Q: An aspartate on a target helix sits within a cluster of antibody light-chain residues, held by packing, hydrogen bonding and a salt bridge. The target is the excreted virulence factor EspC from Actinomycetes, and the binder is an antibody Fv.

Target sequence: MSRASSLAAAADYLSEAVRGLAGAARLLDHAGVLGGADSARDLHGRAESLHTDISLAASVAHRAERPEFYDESGRWVGRTDGTEKS

Starting design: VH: QVQLVQSGAEVKKPGSSVKVSCKASGGTLSGKYVHWVRQAPGQGLEWMGIILIGKDTKYYNQRFKGRVTITADESTSTAYMELSSLRSEDTAVYYCARVSDYLEATNILNVWGQGTLVTVSS VL: DIVMTQTPLSLSVTPGQPASISCRSSQSLLTHTGYNRLHWYLQKPGQSPQLLIYEASNRASGVPDRFSGSGSGTDFTLKISRVEAEDVGVYYCMQTRLFPFTFGQGTKLEIK

Predicted starting complex, target first:
Amino acid sequence: MSRASSLAAAADYLSEAVRGLAGAARLLDHAGVLGGADSARDLHGRAESLHTDISLAASVAHRAERPEFYDESGRWVGRTDGTEKS
Amino acid sequence: QVQLVQSGAEVKKPGSSVKVSCKASGGTLSGKYVHWVRQAPGQGLEWMGIILIGKDTKYYNQRFKGRVTITADESTSTAYMELSSLRSEDTAVYYCARVSDYLEATNILNVWGQGTLVTVSS
Amino acid sequence: DIVMTQTPLSLSVTPGQPASISCRSSQSLLTHTGYNRLHWYLQKPGQSPQLLIYEASNRASGVPDRFSGSGSGTDFTLKISRVEAEDVGVYYCMQTRLFPFTFGQGTKLEIK
Repeated sequence: MSRASSLAAAADYLSEAVRGLAGAARLLDHAGVLGGADSARDLHGRAESLHTDISLAASVAHRAERPEFYDESGRWVGRTDGTEKS
Repeated sequence: QVQLVQSGAEVKKPGSSVKVSCKASGGTLSGKYVHWVRQAPGQGLEWMGIILIGKDTKYYNQRFKGRVTITADESTSTAYMELSSLRSEDTAVYYCARVSDYLEATNILNVWGQGTLVTVSS
Repeated sequence: DIVMTQTPLSLSVTPGQPASISCRSSQSLLTHTGYNRLHWYLQKPGQSPQLLIYEASNRASGVPDRFSGSGSGTDFTLKISRVEAEDVGVYYCMQTRLFPFTFGQGTKLEIK
């Protein structure tokens, strides 16, 4: 399995964690377990951020596997064109 | 409920730069991704790039080839988009948008700024 | 990049009649876990885009039930069961399966 494929699959499973934590928070609110609901919302936010980070990494890896994504001078642009510090 | 408020319209000459701000009110951008999308007059939507507020993680659509710089100031909950070497075809409304409030789905751009018109003319 | 193709690009509808907009992607938008990363937005004249449908078929909060979405993989449809005057604007599909995110060209809905 390529790096891009592994990252994409991981991102997909992280999106399910986001979905599960959202559902848990709603049900805990309904049950009156307010501390648990607040914890589930915090975990939801952190899972959402991780999902986005890994989705970005997957897209970067996908572009890196395709030579047509180099700039017109033949330089590698996947890493410097939006995946790193500015 | 968070809202995104953008800076006002700008008129620029070719070759110059523009910096558009996007400030969160009623919430925070800390730990959240902010996206930038533009729309030329009479044209469709074009995704420009993304930044994670609070970290230095950024990704730019390769179509802009280093002309776009996206930054953020976490302390003021403000994101910025700077487009350099402006051309007439960069005339557009520039939007900031935020990924998902508390939703089951991910990567939903459901909070949008009001848009900032940037006009590039000689 | 995933190319998103909308048809038709323009649609003129008599009030009270149905409307249907197609969106096709160059790659599957279906995740390993069975969800479609396809969303529909409406941009009313002079306004920012607003979310209508997420993950192909879920209505966003506050969206009337005359709007529905369907489809999977590469072929998606937005339907309006009875068009009203407030529905005028440009409809966009958007994929969030792979960065960079991409939009369809838009479908302009007008009342005739």

How does the rest of the binder sit?

A: All structures and outcomes here are computed predictions, not experimental measurements. HC and LC mark the binder's heavy and light chains, each numbered sequentially. The aspartate is target Asp12. The LC loops cover it and the helical stretch around target Ser59, while the HC loops reach target Arg26, His44, His51 and Asp53.

Q: HC Leu52, in CDR-H2, only grazes target Asp53. Is HC L52R predicted to leave binding intact?

A: Yes, and to improve it. The pose shifts, and the arginine rests against target Ser49 and hydrogen bonds to it. A long polar side chain probably suits this polar patch better than leucine. This mutant becomes the baseline, the design that further changes build on.

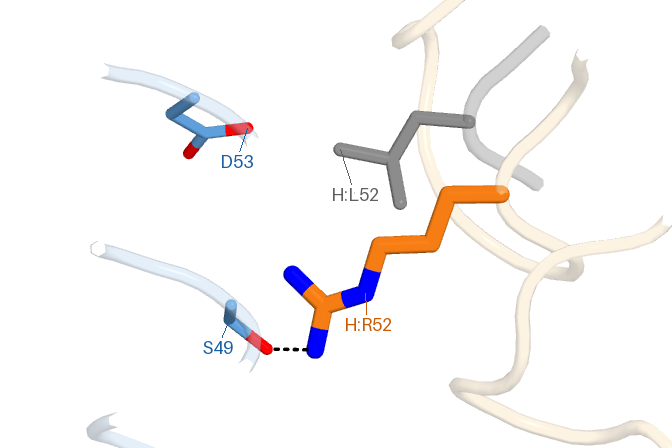
HC L52R beside target Ser49 and Asp53, with the old side chain gray, the new one orange and target residues blue. Only one of the repeated predictions is pictured each time, with dashes for its possible hydrogen bonds; the discussion ignores those that don't recur across predictions.

Q: LC Arg37, in CDR-L1, hydrogen bonds to target Ser15 but lies near the similarly charged target Arg19. Estimate whether LC R37S improves, impairs or maintains binding.

A: It likely maintains it, and the baseline stays. Serine makes no lasting target contact, but HC Thr106 picks up a hydrogen bond to target Ser15. That bond and the relief of repulsion may offset the loss.

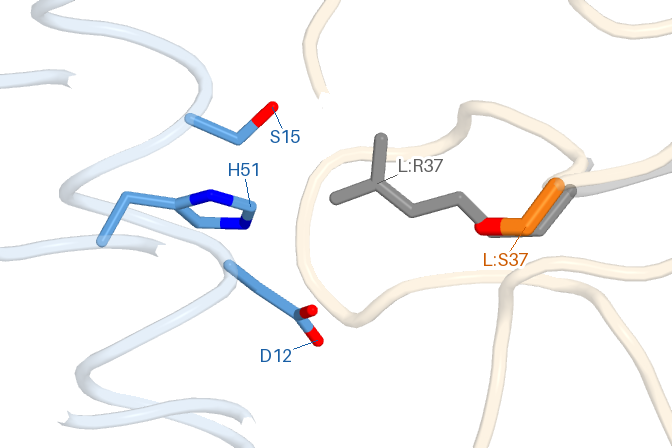
LC R37S with target Asp12, Ser15 and His51.

Q: Will the target be bound less tightly after LC R37W, which replaces the same arginine beside target Ser15?

A: Yes, far less tightly in the prediction. Tryptophan only brushes target Ser15 and Arg19. HC Thr106 gains contact with target Glu48, but LC Leu98 loses target Ser59. Since serine is tolerated, the ring's bulk is the likelier problem than the missing charge.

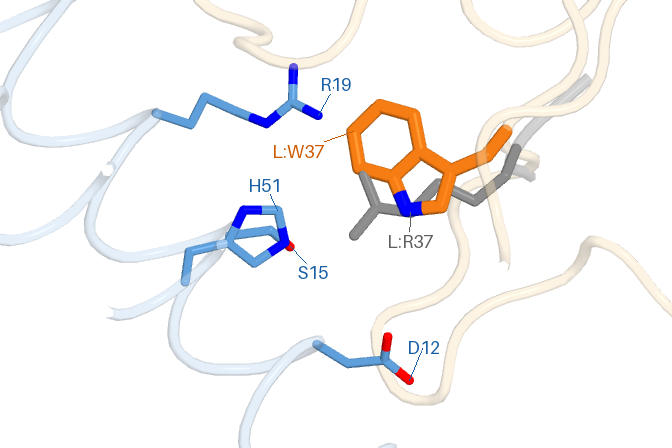
LC R37W with target Asp12, Ser15, Arg19 and His51.

Q: HC Asn107, in CDR-H3, hardly reaches target His51. Is the HC N107I mutant a poorer binder than the baseline?

A: No, it is predicted to be a better one, and it becomes the baseline. Isoleucine lies against target His51. HC Arg52 trades packing on target Ser49 for a salt bridge to target Asp53, and hydrogen bonds form from HC Tyr33 to target Asp53 and from the HC Leu103 backbone to target His44. Nonpolar contact with the histidine ring may help seat the surrounding loops.

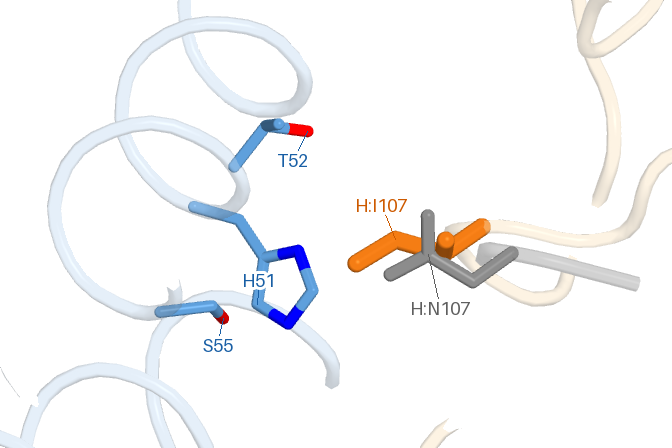
HC N107I with target His51, Thr52 and Ser55.

Q: LC Tyr35, in CDR-L1, lies across target Glu16 and Arg19. Does LC Y35R leave binding intact?

A: Yes, predicted binding is essentially untouched, and the change is not kept. Arginine retains both contacts and forms a salt bridge with target Glu16, but repulsion from target Arg19 plausibly cancels the gain.

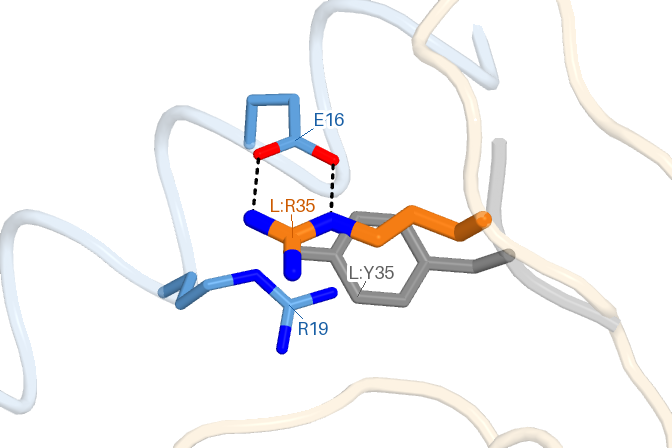
LC Y35R with target Glu16 and Arg19.

Q: LC Thr33, in the same loop, nestles against target Asp12, Tyr13 and Glu16, hydrogen bonding to the glutamate. What is the estimate for LC T33Y?

A: It likely impairs binding severely. Tyrosine touches the same residues without the hydrogen bond, the pose shifts, and LC His32 comes off target Ala8 and Ala9. The ring seems too large for this spot.

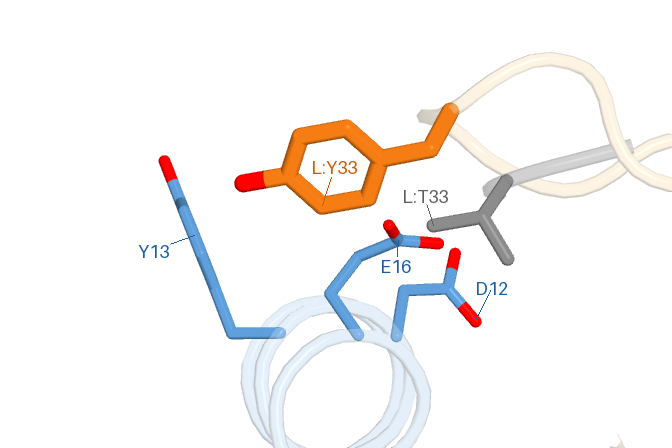
LC T33Y with target Asp12, Tyr13 and Glu16.

Q: LC Phe99, in CDR-L3, covers target Ser55, Leu56 and Ser59, with a backbone hydrogen bond to that last serine. Will the target be held less tightly after LC F99T?

A: Yes, the computed binding is much weaker. Threonine keeps the backbone bond and adds a side-chain bond to target Ser59, but no longer reaches target Ser55 or Leu56. HC Ile50 gains contact with that leucine, while HC Thr106 stops packing against target Ser15. An extra hydrogen bond apparently cannot replace the broad aromatic surface.

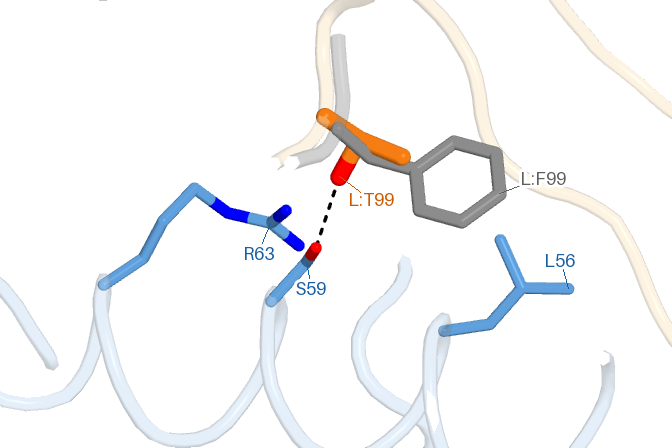
LC F99T, with the old binder laid onto the new pose, beside target Leu56, Ser59 and Arg63.

Q: Back to LC Thr33, against target Asp12, Tyr13 and Glu16. Is the LC T33S mutant a poorer binder than the baseline?

A: Yes, it is predicted to be poorer. Serine keeps the hydrogen bond and contact with target Glu16 but loses the other packing, and LC His32 leaves target Ala8. Threonine's methyl group probably helps fill the space.

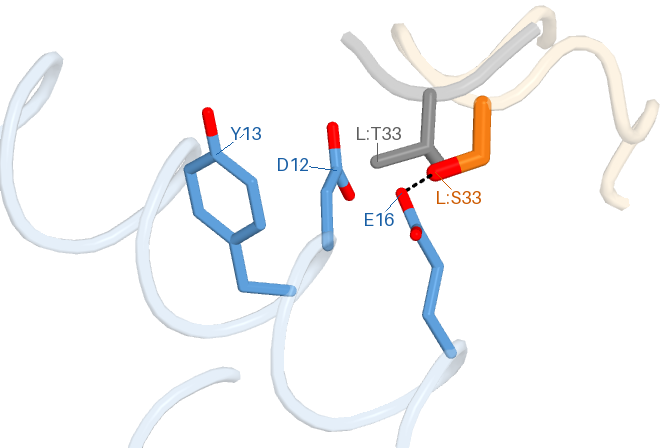
LC T33S with target Asp12, Tyr13 and Glu16.

Q: Does LC T33N, replacing that same threonine, leave binding intact?

A: No, it impairs modelled binding. Asparagine touches target Asp12 and Glu16 and bonds to the aspartate's backbone, but misses target Tyr13. LC Tyr35 takes over the hydrogen bond to target Glu16, and LC Arg37 sits near the like charge of target Arg19. Polarity alone seems no substitute for threonine's compact, branched shape, so threonine stays.

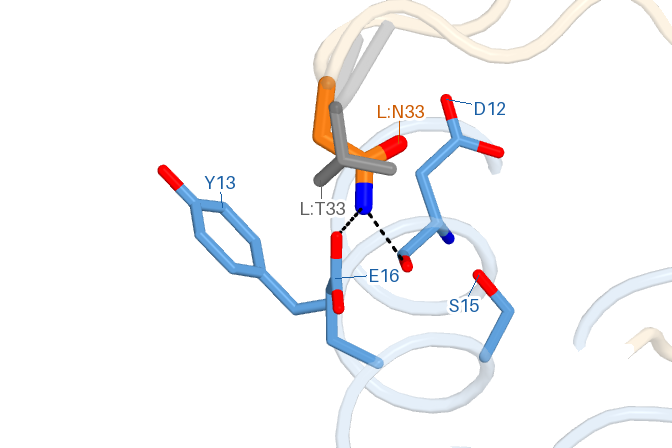
LC T33N with target Asp12, Tyr13, Ser15 and Glu16.

Q: HC Tyr102, in CDR-H3, leans on target Arg41. Is HC Y102D expected to improve, impair or maintain binding?

A: It likely impairs it. The new residue makes a backbone hydrogen bond to target Arg26, but the contact with target Arg41 goes, as does the HC Leu103 backbone bond to target His44. Despite the nearby positive charges, no salt bridge forms, and a ring against the arginine appears more useful.

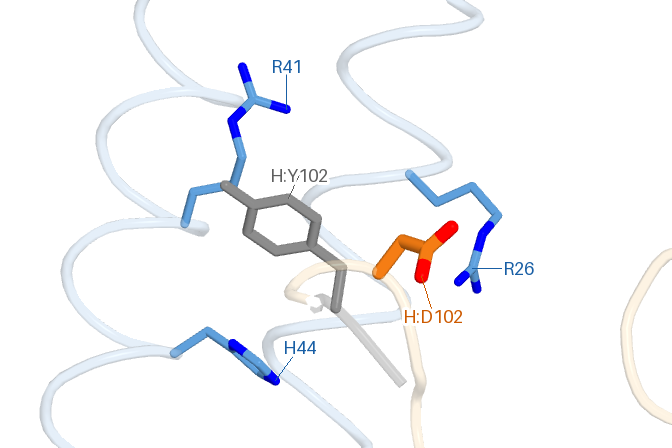
HC Y102D with target Arg26, Arg41 and His44.

Q: HC Leu103 hydrogen bonds to target His44 through its backbone. Will the target be bound less tightly after HC L103I?

A: No, about equally tightly by prediction, so the baseline stands. The backbone bond persists, as one might expect from a swap between similar side chains.

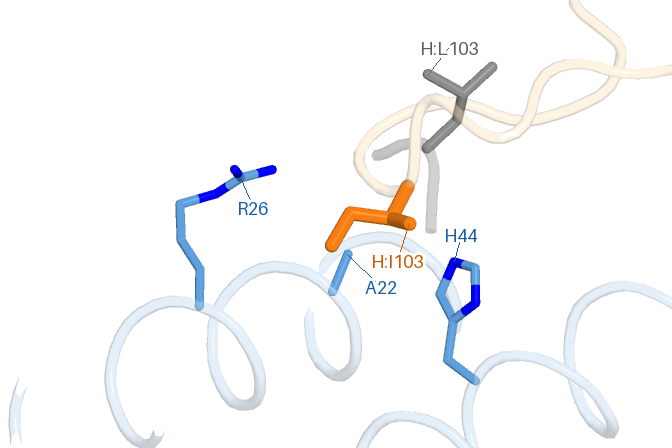
HC L103I with target Ala22, Arg26 and His44.

Q: HC Tyr33, in CDR-H1, contacts target Ser49 and Thr52 and hydrogen bonds to that serine's backbone and to target Asp53. Is the HC Y33M mutant a poorer binder?

A: Yes, it is modelled as poorer. Methionine keeps only target Thr52, and the pose shifts. HC Thr57 gains a hydrogen bond to target Asp53, but HC Arg52 loses its salt bridge there, and CDR-H3 loses its packing on target Arg41 and its backbone bond to target His44. This wider rearrangement may be the cost.

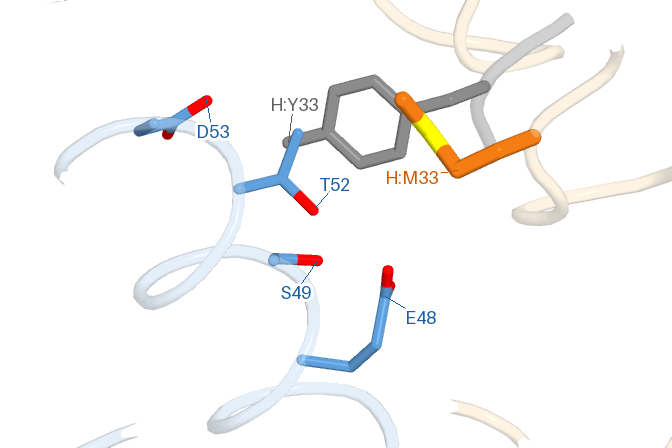
HC Y33M with target Glu48, Ser49, Thr52 and Asp53.

Q: Returning to HC Leu103 and its backbone bond to target His44, does HC L103S leave binding intact?

A: Yes, and it improves predicted binding, making this the baseline. The backbone bond remains, HC Thr106 gains a hydrogen bond to target Ser15, and LC Arg37 loses one to target His51. These contacts don't clearly explain the gain, though a small polar residue may suit a spot where leucine has little to pack against.

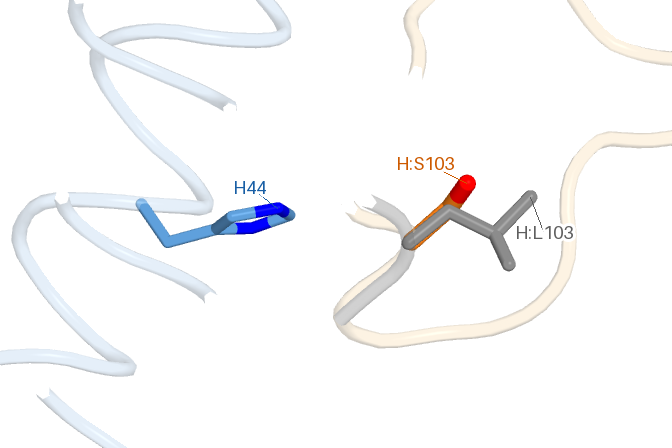
HC L103S with target His44.

Q: HC Thr106, in CDR-H3, fits among target Ser15, Val18 and His51, hydrogen bonding to the serine and histidine. Estimate the effect of HC T106Y.

A: It likely impairs binding greatly. Tyrosine keeps target Val18 and His51 but loses target Ser15. The HC Ser103 bond to target His44 and a salt bridge from LC Arg37 to target Asp12 also go, although LC Asp1 now reaches target Tyr70 and Trp76. The ring probably crowds a niche that fits threonine.

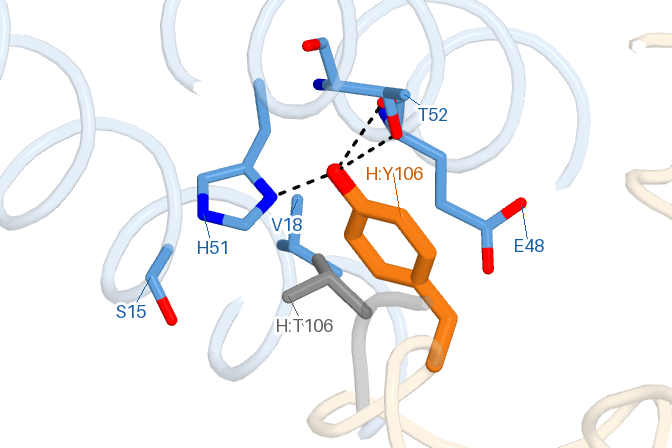
HC T106Y with target Ser15, Val18, Glu48, His51 and Thr52.

Q: HC Tyr33 still engages target Ser49, Thr52 and Asp53. Will the target be bound less tightly after HC Y33S?

A: No, computed binding is about as tight, and the baseline keeps tyrosine. Serine just skims target Thr52, and the hydrogen bonds from HC Arg52 to target Ser49 and HC Thr106 to target His51 disappear. However, the HC Gly31 backbone bonds to target Ser49, and HC Lys32 forms a salt bridge with target Glu48. A small residue may let its neighbours compensate better than methionine does.

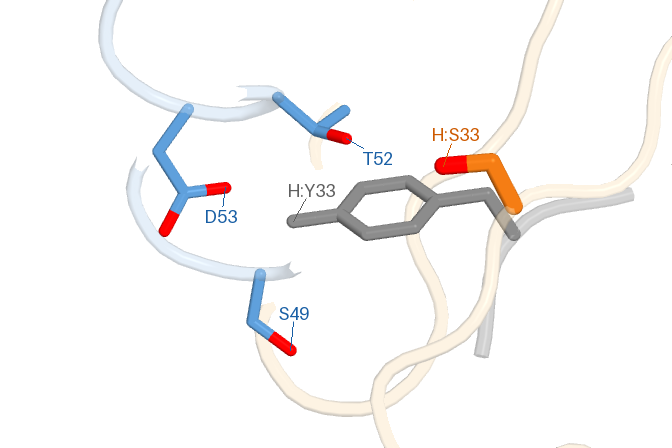
HC Y33S with target Ser49, Thr52 and Asp53.

Q: LC His32, in CDR-L1, touches target Ala8, Ala9 and Asp12, bonding to the aspartate through both backbone and side chain. Is the LC H32K mutant a poorer binder?

A: No, it is predicted to be equivalent, and is not kept. Lysine retains target Ala9, Asp12 and the backbone bond, suggesting that the histidine ring is dispensable.

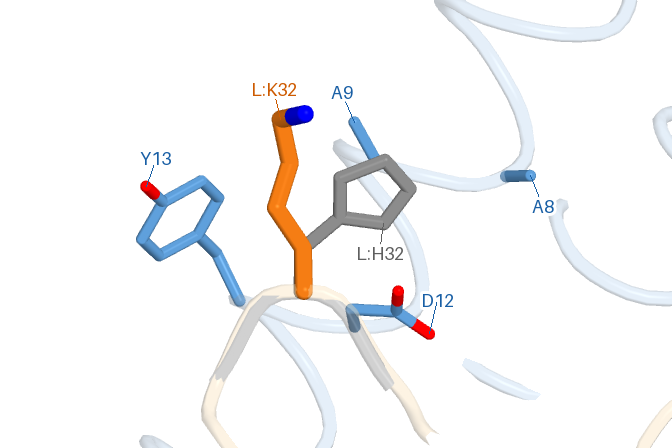
LC H32K with target Ala8, Ala9, Asp12 and Tyr13.

Q: LC Glu55, in CDR-L2, forms a salt bridge with target Arg19. Does LC E55K leave binding intact?

A: Yes, modelled binding is essentially untouched, and the baseline stands. Lysine puts a positive charge near target Arg19, where HC Glu104 now packs and LC Tyr35 no longer does. LC Arg37 trades its salt bridge with target Asp12 for a hydrogen bond to target His51. The contacts don't fully explain this tolerance; perhaps the original charge pair contributes little.

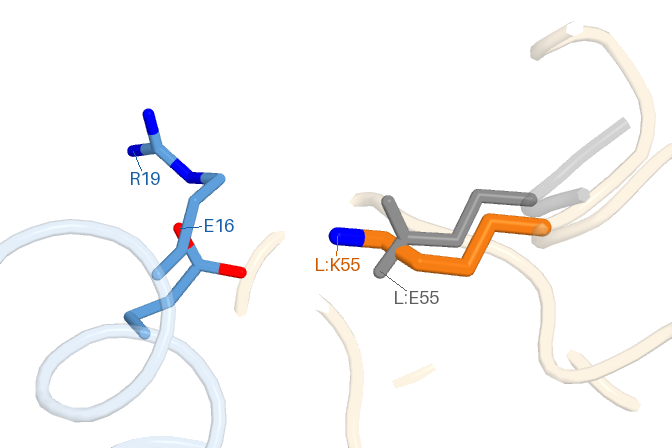
LC E55K with target Glu16 and Arg19.

Q: Which design comes out best overall?

A: The one carrying HC L52R, N107I and L103S. It is predicted to bind far better than the start, with a confidently modelled interface.

Final design: VH: QVQLVQSGAEVKKPGSSVKVSCKASGGTLSGKYVHWVRQAPGQGLEWMGIIRIGKDTKYYNQRFKGRVTITADESTSTAYMELSSLRSEDTAVYYCARVSDYSEATIILNVWGQGTLVTVSS VL: DIVMTQTPLSLSVTPGQPASISCRSSQSLLTHTGYNRLHWYLQKPGQSPQLLIYEASNRASGVPDRFSGSGSGTDFTLKISRVEAEDVGVYYCMQTRLFPFTFGQGTKLEIK

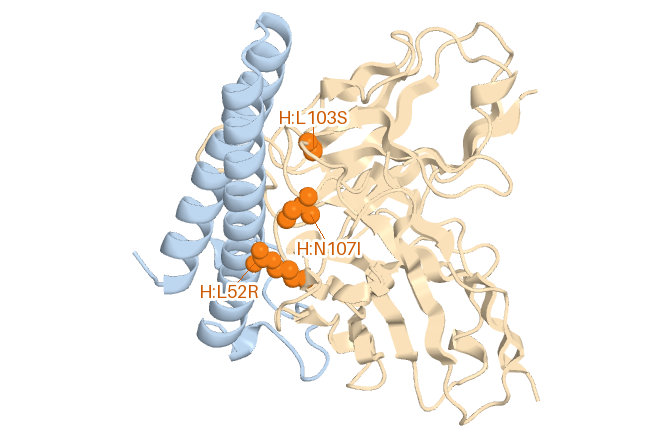
The whole final complex, with the target pale blue, the binder pale orange and side chains that differ from the start as orange spheres.

Q: What does this target want from a binder?

A: The predictions favor compact threonines at LC 33, against target Asp12, Tyr13 and Glu16, and at HC 106, among target Ser15, Val18 and His51. They favor aromatic rings at LC 99, over target Leu56, and HC 102, against target Arg41. They also prefer arginine at HC 52 for target Ser49 and Asp53, nonpolar isoleucine at HC 107 for target His51, and small, polar serine at HC 103, whose backbone meets target His44.

They disfavor large rings at LC 33, LC 37 and HC 106, serine or asparagine at LC 33, and methionine at HC 33, where serine is tolerated. Adding positive charge at LC 32, 35 or 55 brings no predicted gain, so around target Asp12 and Arg19, fit appears to matter more than charge.